# Mutations in a nanobody against a stress-response A/B barrel protein

The target was a stress-response A/B barrel domain-containing protein from Pseudomonadota.

Target sequence: MIRHIVLFTAREKQHRQTILEGLSLLKNIPDCLHLEIGVNTRHDPVSEITPDFVVYGEFESDEQLAAFKLHDLYQRSIDIVRPLRDKRIAADFDSPTDPTDIALEEH

Starting nanobody, numbered sequentially along the chain: EVKLVESGGGLVQPGGSLRLSCAASGFTFSKAFLAWYRQTPGKQRDLVADILPSGYTTYGDSVKGRFTISRDNTKNTVYLQMNSLKPEDTAVYYCTAVWPIPGNSNRAGQSWGQGTQVTVSS

Computed backbone of the complex, before any changes:
Amino acid sequence: MIRHIVLFTAREKQHRQTILEGLSLLKNIPDCLHLEIGVNTRHDPVSEITPDFVVYGEFESDEQLAAFKLHDLYQRSIDIVRPLRDKRIAADFDSPTDPTDIALEEH
Amino acid sequence: EVKLVESGGGLVQPGGSLRLSCAASGFTFSKAFLAWYRQTPGKQRDLVADILPSGYTTYGDSVKGRFTISRDNTKNTVYLQMNSLKPEDTAVYYCTAVWPIPGNSNRAGQSWGQGTQVTVSS
């Protein structure tokens, strides 16, 4: 299973509602096991960046994740969100997986 | 039952105008993403315009400045005002909606209208 996590910051506070509406289109894309849009309501005092939103997805394979990203509603979400967001930070990882079984490559 | 019913298509000369309407029922219209797409035979549907619940709009490059999408939440209707029509605007125009499903935080609904033909011909 692939766990897909994307964090977003809004460029301006007034854009947050529109970004949330754009991200919510992802909920109609069938090519996933689970999808959730989180509104960040907490602050971690050691965090340098406080995201406004979290996209959390679960995918059975790389092929399903690719199909998700090719869906028309994914493209519509990007077209709405990209002009209005500041930062987008993404991570994908396999689960369950022992992380000590993963070779760490030089950055 | 979800229904999207398009109207206002027809035959028009180049440079003319049409206003498309899509009347919706069966979901909370004010919370819906609404869009117009168009399709010519043998091709994929292309985005024409969309409008968010907040009123934020997006247009396809070929229609910017000529077409205007709008919504009337009191009439549950989305409109497409098409001005300065060109022969390349000839297509079947489809209305679509994506809406939140009550009681389901993880899924949305989607439906399409039947389409209305727009023909721009000299």
């Amino acid at each position: 299973m692939i766990r897909h996590i994307v964090l977003f910051t809004a460029r301006e506070k007034q854009h947050r509602q529109t970004i949330l509406e754009g991200l919510s289109l992802l909920k109609n894309i069938p090519d996933c096991l689970h999808l959730e849009i989180g509104v960040n309501t907490r602050h971690d005092p050691v965090s340098e960046i406080t995201p406004d939103f979290v996209v959390y997805g679960e995918f059975e394979s790389d092929e399903q994740l690719a199909a998700f990203k090719l869906h028309d509603l994914y493209q519509r979400s990007i077209d709405i969100v990209r002009p209005l967001r500041d930062k987008r930070i993404a991570a994908d990882f396999d689960s369950p997986t022992d992380p000590t079984d993963i070779a760490l490559e030089e950055h | 039952e979800v229904k999207l019913v398009e109207s206002g298509g027809g035959l028009v000369q180049p440079g003319g105008s049409l206003r498309l309407s899509c009347a919706a029922s069966g979901f909370t219209f004010s919370k819906a993403f609404l869009a117009w797409y168009r399709q010519t035979p043998g091709k994929q549907r292309d985005l024409v315009a969309d409008i968010l619940p907040s009123g934020y709009t997006t247009y396809g490059d070929s229609v910017k400045g000529r077409f205007t999408i709008s919504r009337d939440n009191t009439k549950n209707t989305v409109y497409l005002q098409m001005n300065s029509l060109k022969p390349e605007d000839t297509a079947v125009y489809y209305c679509t909606a994506v809406w939140p499903i009550p009681g389901n935080s993880n899924r949305a609904g989607q439906s399409w209208g039947q389409g209305t033909q727009v023909t721009v011909s000299s």

The structures, like every shift in binding, were computed predictions that no measurement confirmed.

## Q110V

We begin in the nanobody's CDR3 with Q110V, which made predicted binding weaker. Gln110 had formed a hydrogen bond with the target's Asn28, whereas valine, lacking a polar side chain, could only rest against it. Elsewhere, the nanobody's Tyr37 and Val98 lost their packing against target residues Asp72 and Leu73, respectively, so the cost may have been spread over several contacts. The starting sequence remained the working design.

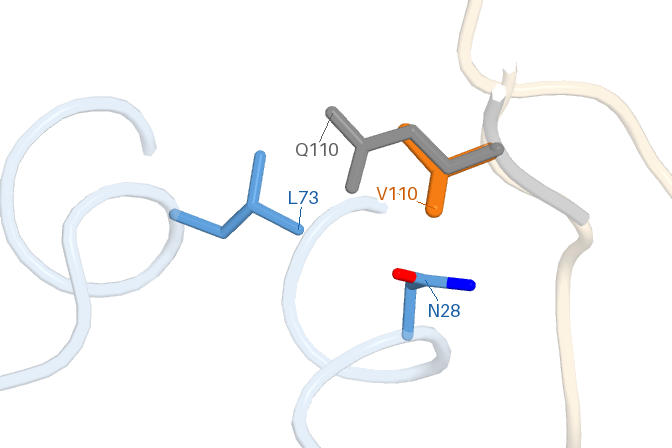
Q110V beside target residues Asn28 and Leu73, with the old side chain in gray, the new one in orange and the target's residues in blue. These views use one predicted model apiece and draw its polar contacts as dashes; the discussion ignores those that don't recur across predictions.

## S54D

With S54D, in CDR2, predicted binding was much weaker. Ser54 had hydrogen-bonded to the target's Glu21 through both its backbone and its hydroxyl. The mutant could not be placed reliably on the target, but a plausible explanation is that aspartate removed a hydrogen-bond donor and brought one negative charge up to another. Serine stayed.

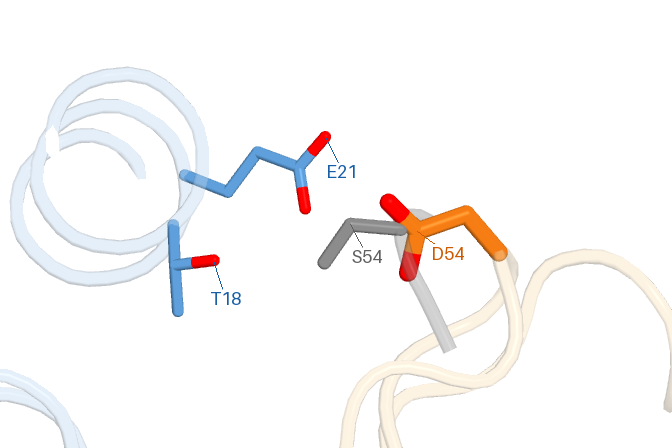
S54D with the target's Thr18 and Glu21.

## F33L+S105K

Combining F33L in CDR1 with S105K in CDR3 gave far weaker predicted binding. Phe33 had lain against the target's Leu25, and the backbone of Ser105 had hydrogen-bonded to the target's Lys27. Leucine offers less surface than an aromatic ring, and a new lysine might be repelled by the one opposite. With no dependable model of the complex, neither idea could be checked, and both mutations were dropped.

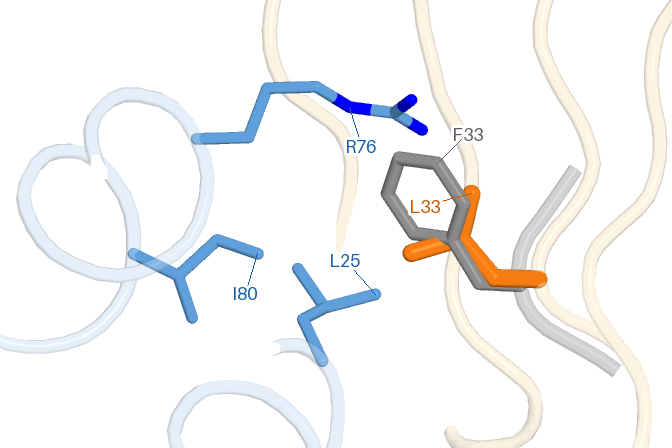
F33L near target residues Leu25, Arg76 and Ile80.

## S54Y

Back in CDR2, S54Y left predicted binding much weaker and was set aside. Tyrosine has a hydroxyl, as serine does, but carries it at the end of a large ring. That geometry probably could not reproduce serine's close hydrogen bonds to the target's Glu21, although the mutant's binding position was too uncertain to show this.

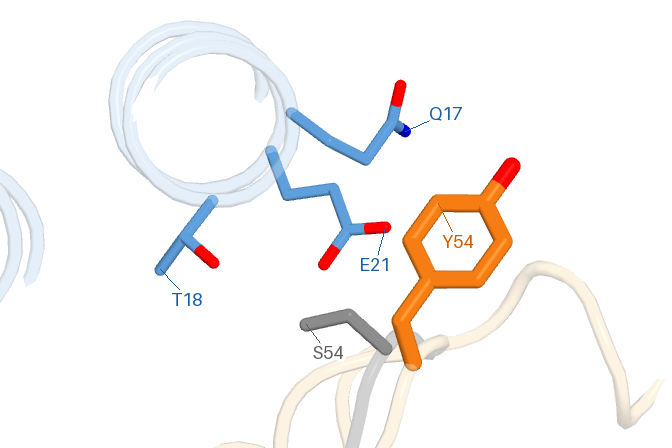
S54Y laid onto the working design's pose, with the target's Gln17, Thr18 and Glu21.

## L52N+Y56F

Predicted binding was far weaker for the CDR2 double mutant L52N+Y56F. Leu52 had packed against the target's Glu21 and Ile80, while Tyr56 had covered the target's Thr18, Ile80 and Leu84. Asparagine put a polar amide where hydrocarbon had been, and phenylalanine removed the ring's hydroxyl. Either could have mattered, and no trustworthy pose emerged. The working design did not change.

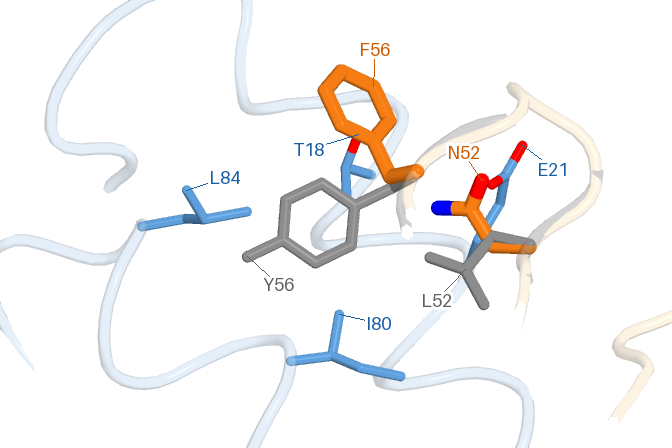
L52N+Y56F superimposed on the working design's pose, beside target residues Thr18, Glu21, Ile80 and Leu84.

## F33I+Y56L

F33I+Y56L, spanning CDR1 and CDR2, gave weaker predicted binding and was not kept. It exchanged two aromatic rings for branched aliphatic side chains, one facing the target's Leu25 and the other its Thr18, Ile80 and Leu84. The new contacts could not be assigned with confidence. Since both replacements were hydrophobic, shape or reach probably mattered at one site at least.

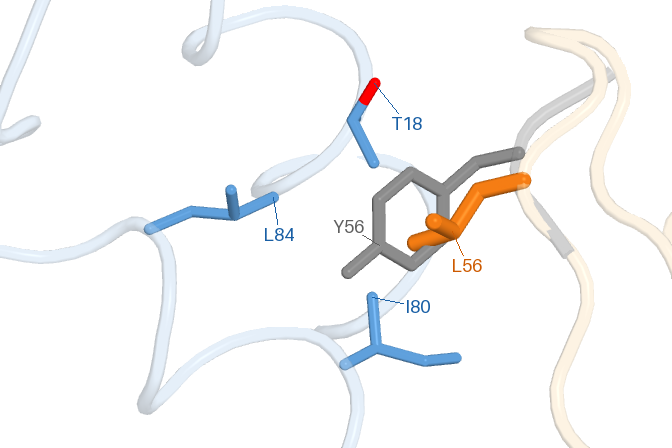
Y56L with the target's Thr18, Ile80 and Leu84.

## L52R

The single CDR2 mutation L52R made predicted binding much weaker. You might expect arginine to pair with the target's Glu21, but Leu52 had also touched the target's hydrophobic Ile80. A long, charged side chain may have been hard to accommodate between them, though the prediction offered no reliable arrangement to inspect. Leucine was retained.

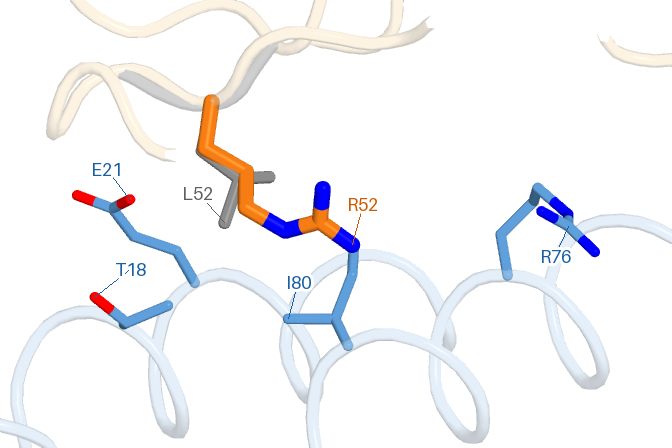
L52R overlaid on the working design's pose, among target residues Thr18, Glu21, Arg76 and Ile80.

## F33Y

With F33Y, in CDR1, predicted binding was stronger. Tyrosine lay against the target's Leu25 just as phenylalanine had, while the nanobody's framework residue Tyr37 lost its hydrogen bond and packing with the target's Asp72. These contacts did not explain the gain, although the added hydroxyl gave the ring a polar tip in the neighborhood of the target's Arg76. This mutant became the working design.

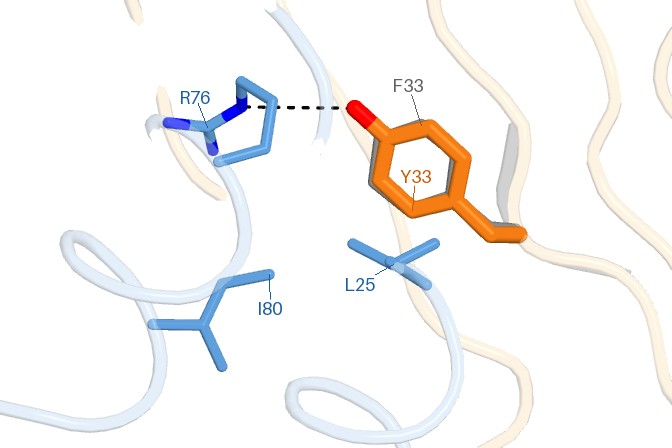
F33Y beside the target's Leu25, Arg76 and Ile80.

## S54T+N106P

S54T in CDR2, together with N106P in CDR3, produced stronger predicted binding, and both were carried forward. Thr54 preserved serine's hydrogen bonds to the target's Glu21, added one to its Thr18, and packed against its Gln17 and Glu21. Asn106 had only grazed target residues Lys27, His34, Leu35 and Glu36, and proline grazed just Lys27 and Leu35. Threonine, which keeps a hydroxyl close to the backbone while adding a methyl group, offered a plausible explanation, but it was not tested alone.

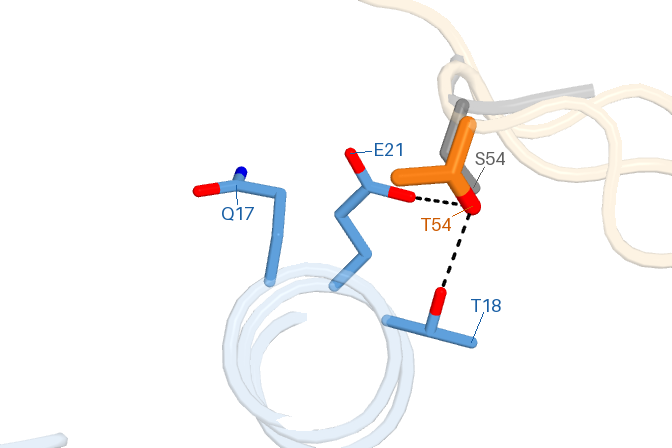
S54T with target residues Gln17, Thr18 and Glu21.

## P106N+G109L

Predicted binding became stronger with the CDR3 pair P106N+G109L. Restoring Asn106 restored its faint contacts with the target's His34 and Glu36, and Leu109, like the glycine before it, merely brushed the target's Asn28. Farther away, the nanobody's Tyr37 regained its hydrogen bond and packing with the target's Asp72. Replacing a flexible glycine may have steadied the loop, but the local contacts explained little and neither mutation was isolated. The working design now carried F33Y+S54T+G109L.

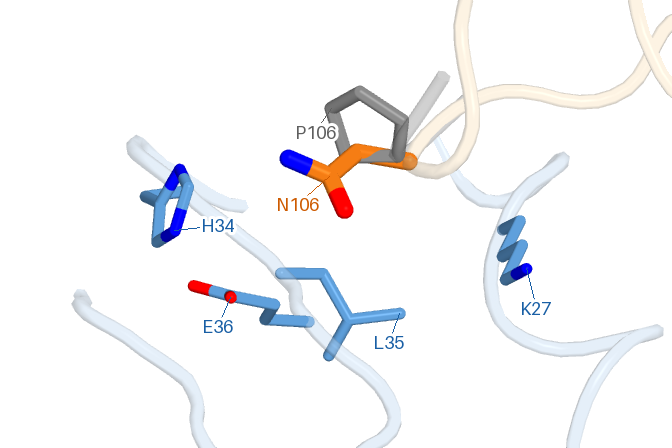
P106N near the target's Lys27, His34, Leu35 and Glu36.

## S105P

S105P, also in CDR3, left predicted binding about the same. The hydrogen bond from this position to the target's Lys27 came from the backbone, and proline preserved it, suggesting that serine's hydroxyl contributed little. The nanobody's Ala108 picked up a contact with the target's Asn28 to no evident benefit. The working design kept serine.

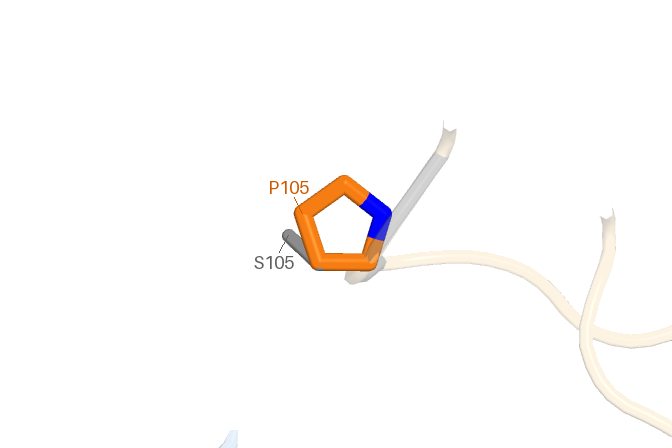
S105P, with no target residue near enough to be drawn.

## Y33F

Returning to phenylalanine in CDR1 with Y33F made predicted binding much weaker. In the working design as it now stood, Tyr33 both packed against the target's Leu25 and hydrogen-bonded to its Arg76. Phenylalanine kept only the packing. Because the two residues differ by just a hydroxyl, this comparison pointed fairly directly to the value of that hydrogen bond. Tyrosine stayed.

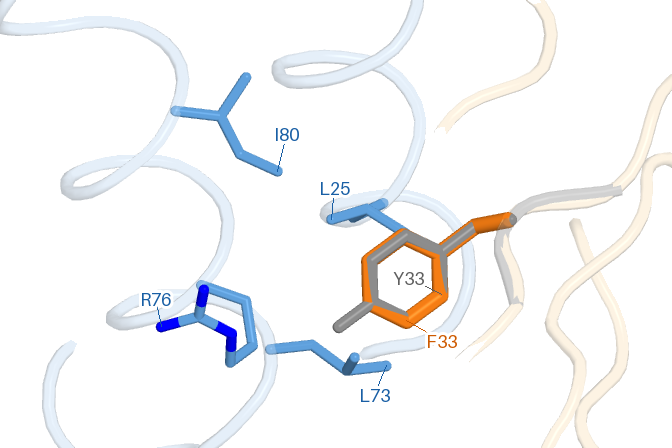
Y33F among target residues Leu25, Leu73, Arg76 and Ile80.

## Y33H+Y56H

Far weaker predicted binding followed Y33H+Y56H, and the pair was discarded. In CDR1, His33 touched the target's Leu25 and Glu21 and hydrogen-bonded to the Glu21 backbone, but lost the bond to Arg76. In CDR2, His56 still met the target's Thr18 and Ile80 but no longer its Leu84.

The changes spread. The nanobody's Thr58 and Ala108 lost hydrogen bonds to the target's Arg76 and Asn28, respectively, and its Val98 came away from the target's Leu73, although Gln110 in CDR3 regained a bond to Asn28. The smaller, more polar rings seemed unable to span the same surface, but their separate costs remained unknown.

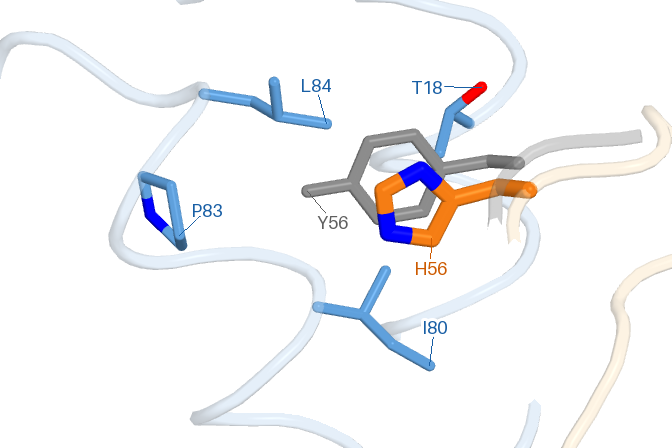
Y56H beside the target's Thr18, Ile80, Pro83 and Leu84.

## S105D+N106W

For S105D+N106W, in CDR3, predicted binding was weaker. Asp105 held on to the backbone hydrogen bond with the target's Lys27, and Trp106 packed against the target's Glu36, which asparagine had only skimmed. The contacts gave no clear reason for the decline, although an added negative charge near that glutamate or a bulky ring in the loop might have carried a cost. Neither mutation was kept.

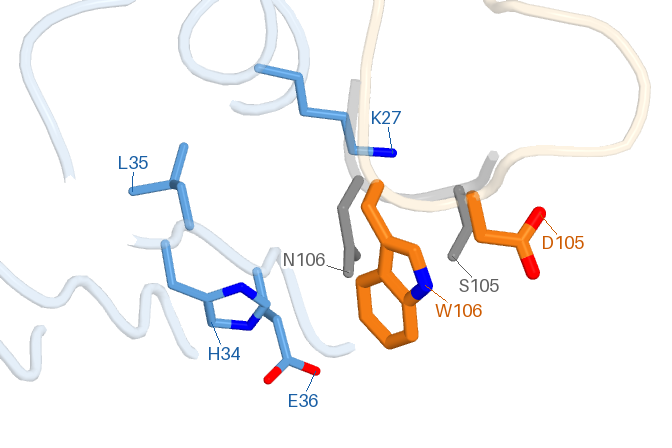
S105D+N106W with target residues Lys27, His34, Leu35 and Glu36.

## Y56L

On its own, Y56L gave much weaker predicted binding. The CDR2 tyrosine had stretched across the target's Thr18, Ile80 and Leu84, whereas leucine reached only Thr18. Losing both hydrophobic partners suggested that this position needed the length and broad face of a ring, which also fitted the shorter reach of histidine. Tyr56 remained in place.

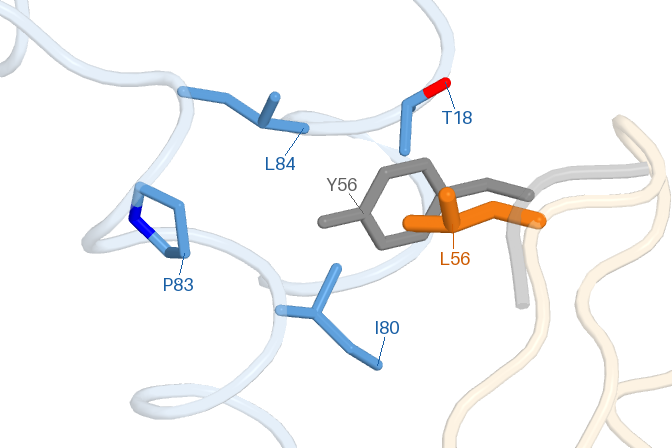
Y56L near the target's Thr18, Ile80, Pro83 and Leu84.

## L52R+T58Q

The CDR2 mutant L52R+T58Q had far weaker predicted binding and went no further. In the working design, Leu52 sat against the target's Glu21 and Ile80, and Thr58 hydrogen-bonded to the target's Arg76. How the mutant would sit on the target was unresolved. Arginine had already been costly alone in an earlier background, so this result said little about glutamine at position 58.

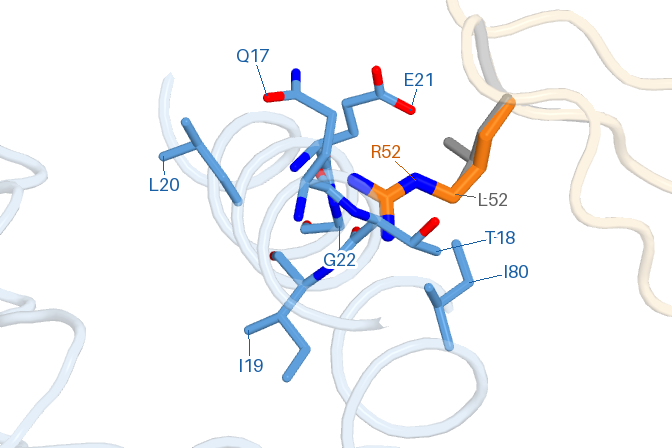
L52R laid onto the working design's pose, with target residues Gln17 through Gly22 and Ile80.

## V98W

At the base of CDR3, V98W made predicted binding much weaker. Valine had nestled against the target's Leu25 and Leu73, while tryptophan kept Leu73 but traded Leu25 for Asn28. The nanobody's Ala108 also lost its packing and its backbone-to-backbone hydrogen bond with the target's Lys27. The large ring probably displaced the loop from a site better suited to a compact side chain. Valine was retained.

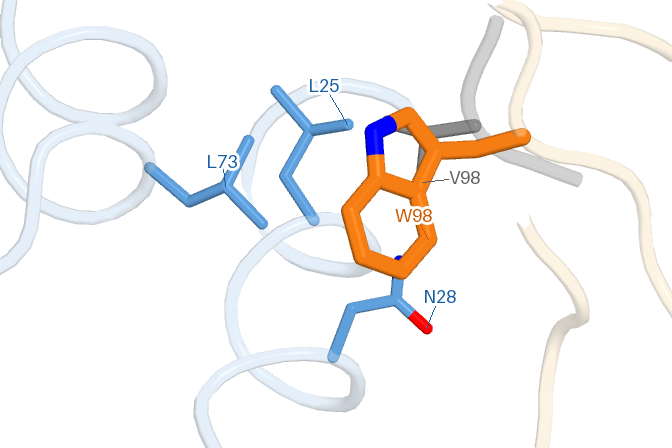
V98W among the target's Leu25, Asn28 and Leu73.

## Y33F+N106Q

Predicted binding was far weaker when Y33F in CDR1 was paired with N106Q in CDR3. Glutamine reached farther than asparagine, packing against the target's Glu36 and hydrogen-bonding to the backbone of its Ile37. Phe33, however, again kept the target's Leu25 while losing the bond to its Arg76. Given the result for Y33F alone, that loss was the likely cause, and the new loop contacts did not make up for it. The working design stood.

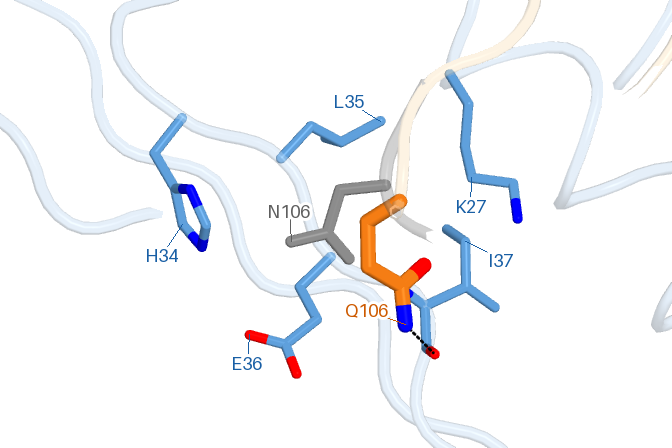
N106Q beside target residues Lys27, His34, Leu35, Glu36 and Ile37.

## P53I+S105I

P53I+S105I led to much weaker predicted binding and was not adopted. In CDR2, Pro53 had packed against the target's Glu21, whereas isoleucine made a backbone hydrogen bond to it. In CDR3, Ile105 preserved the backbone bond to the target's Lys27. Meanwhile, the nanobody's Tyr37 lost its hold on the target's Asp72, and its Thr54 slipped off the target's Gln17. Proline's rigidity may have helped to position CDR2, though the two mutations were not separated.

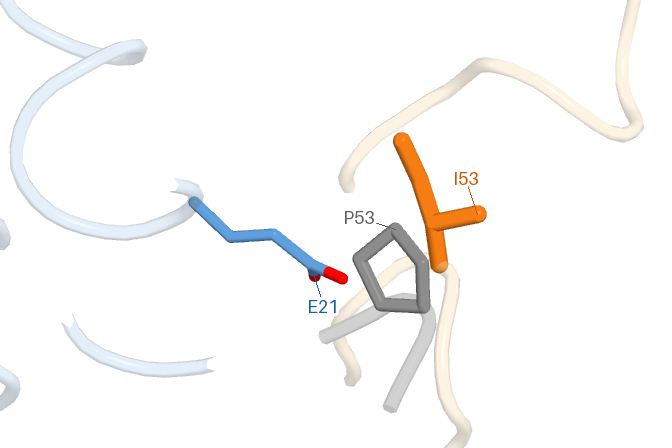
P53I with the target's Glu21.

## The best design: F33Y+S54T+G109L

The best design of the series carried F33Y+S54T+G109L. Its predicted binding was far stronger than that of the starting nanobody, and its interface was modelled with confidence.

Final sequence: EVKLVESGGGLVQPGGSLRLSCAASGFTFSKAYLAWYRQTPGKQRDLVADILPTGYTTYGDSVKGRFTISRDNTKNTVYLQMNSLKPEDTAVYYCTAVWPIPGNSNRALQSWGQGTQVTVSS

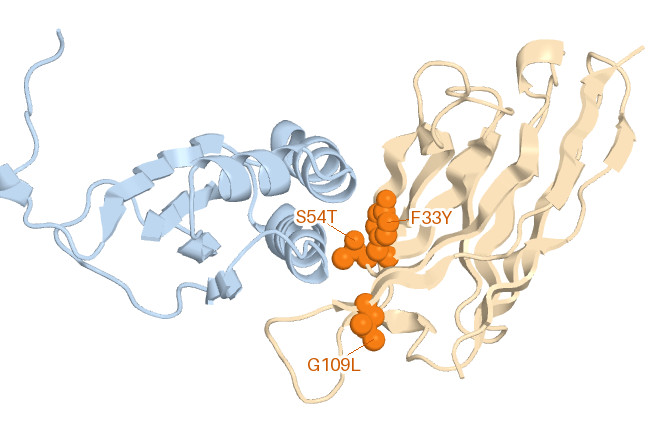
The whole final complex, with the target in pale blue, the nanobody in pale orange and the side chains changed by F33Y+S54T+G109L as orange spheres.

So what did this target want from a binder? In CDR1, the predictions favored tyrosine at position 33, with a ring for the target's Leu25 and a hydroxyl for its Arg76. The nanobody also surrounded that arginine with a salt bridge from Asp50, a hydrogen bond from Thr58 and packing from Leu47, while Tyr37 in the framework engaged the target's Asp72.

In CDR2, they favored leucine at 52 against the target's Glu21 and Ile80, a small hydroxyl-bearing residue at 54 for that same glutamate, and tyrosine at 56 across the target's Thr18, Ile80 and Leu84. Proline at 53 was probably worth keeping too.

In CDR3, they favored a compact hydrophobic residue at 98, with backbone hydrogen bonds from positions 105 and 108 to the target's Lys27. Leu109, like Thr54, belonged to the best design without having been tested alone.

The changes to avoid, by these predictions, were arginine at 52, an acid or a large ring at 54, a shorter side chain at 56, tryptophan at 98 and loss of the hydroxyl at 33. Mutants that added contacts at the edge of the site, through position 106, brought no net predicted gain in the combinations tried.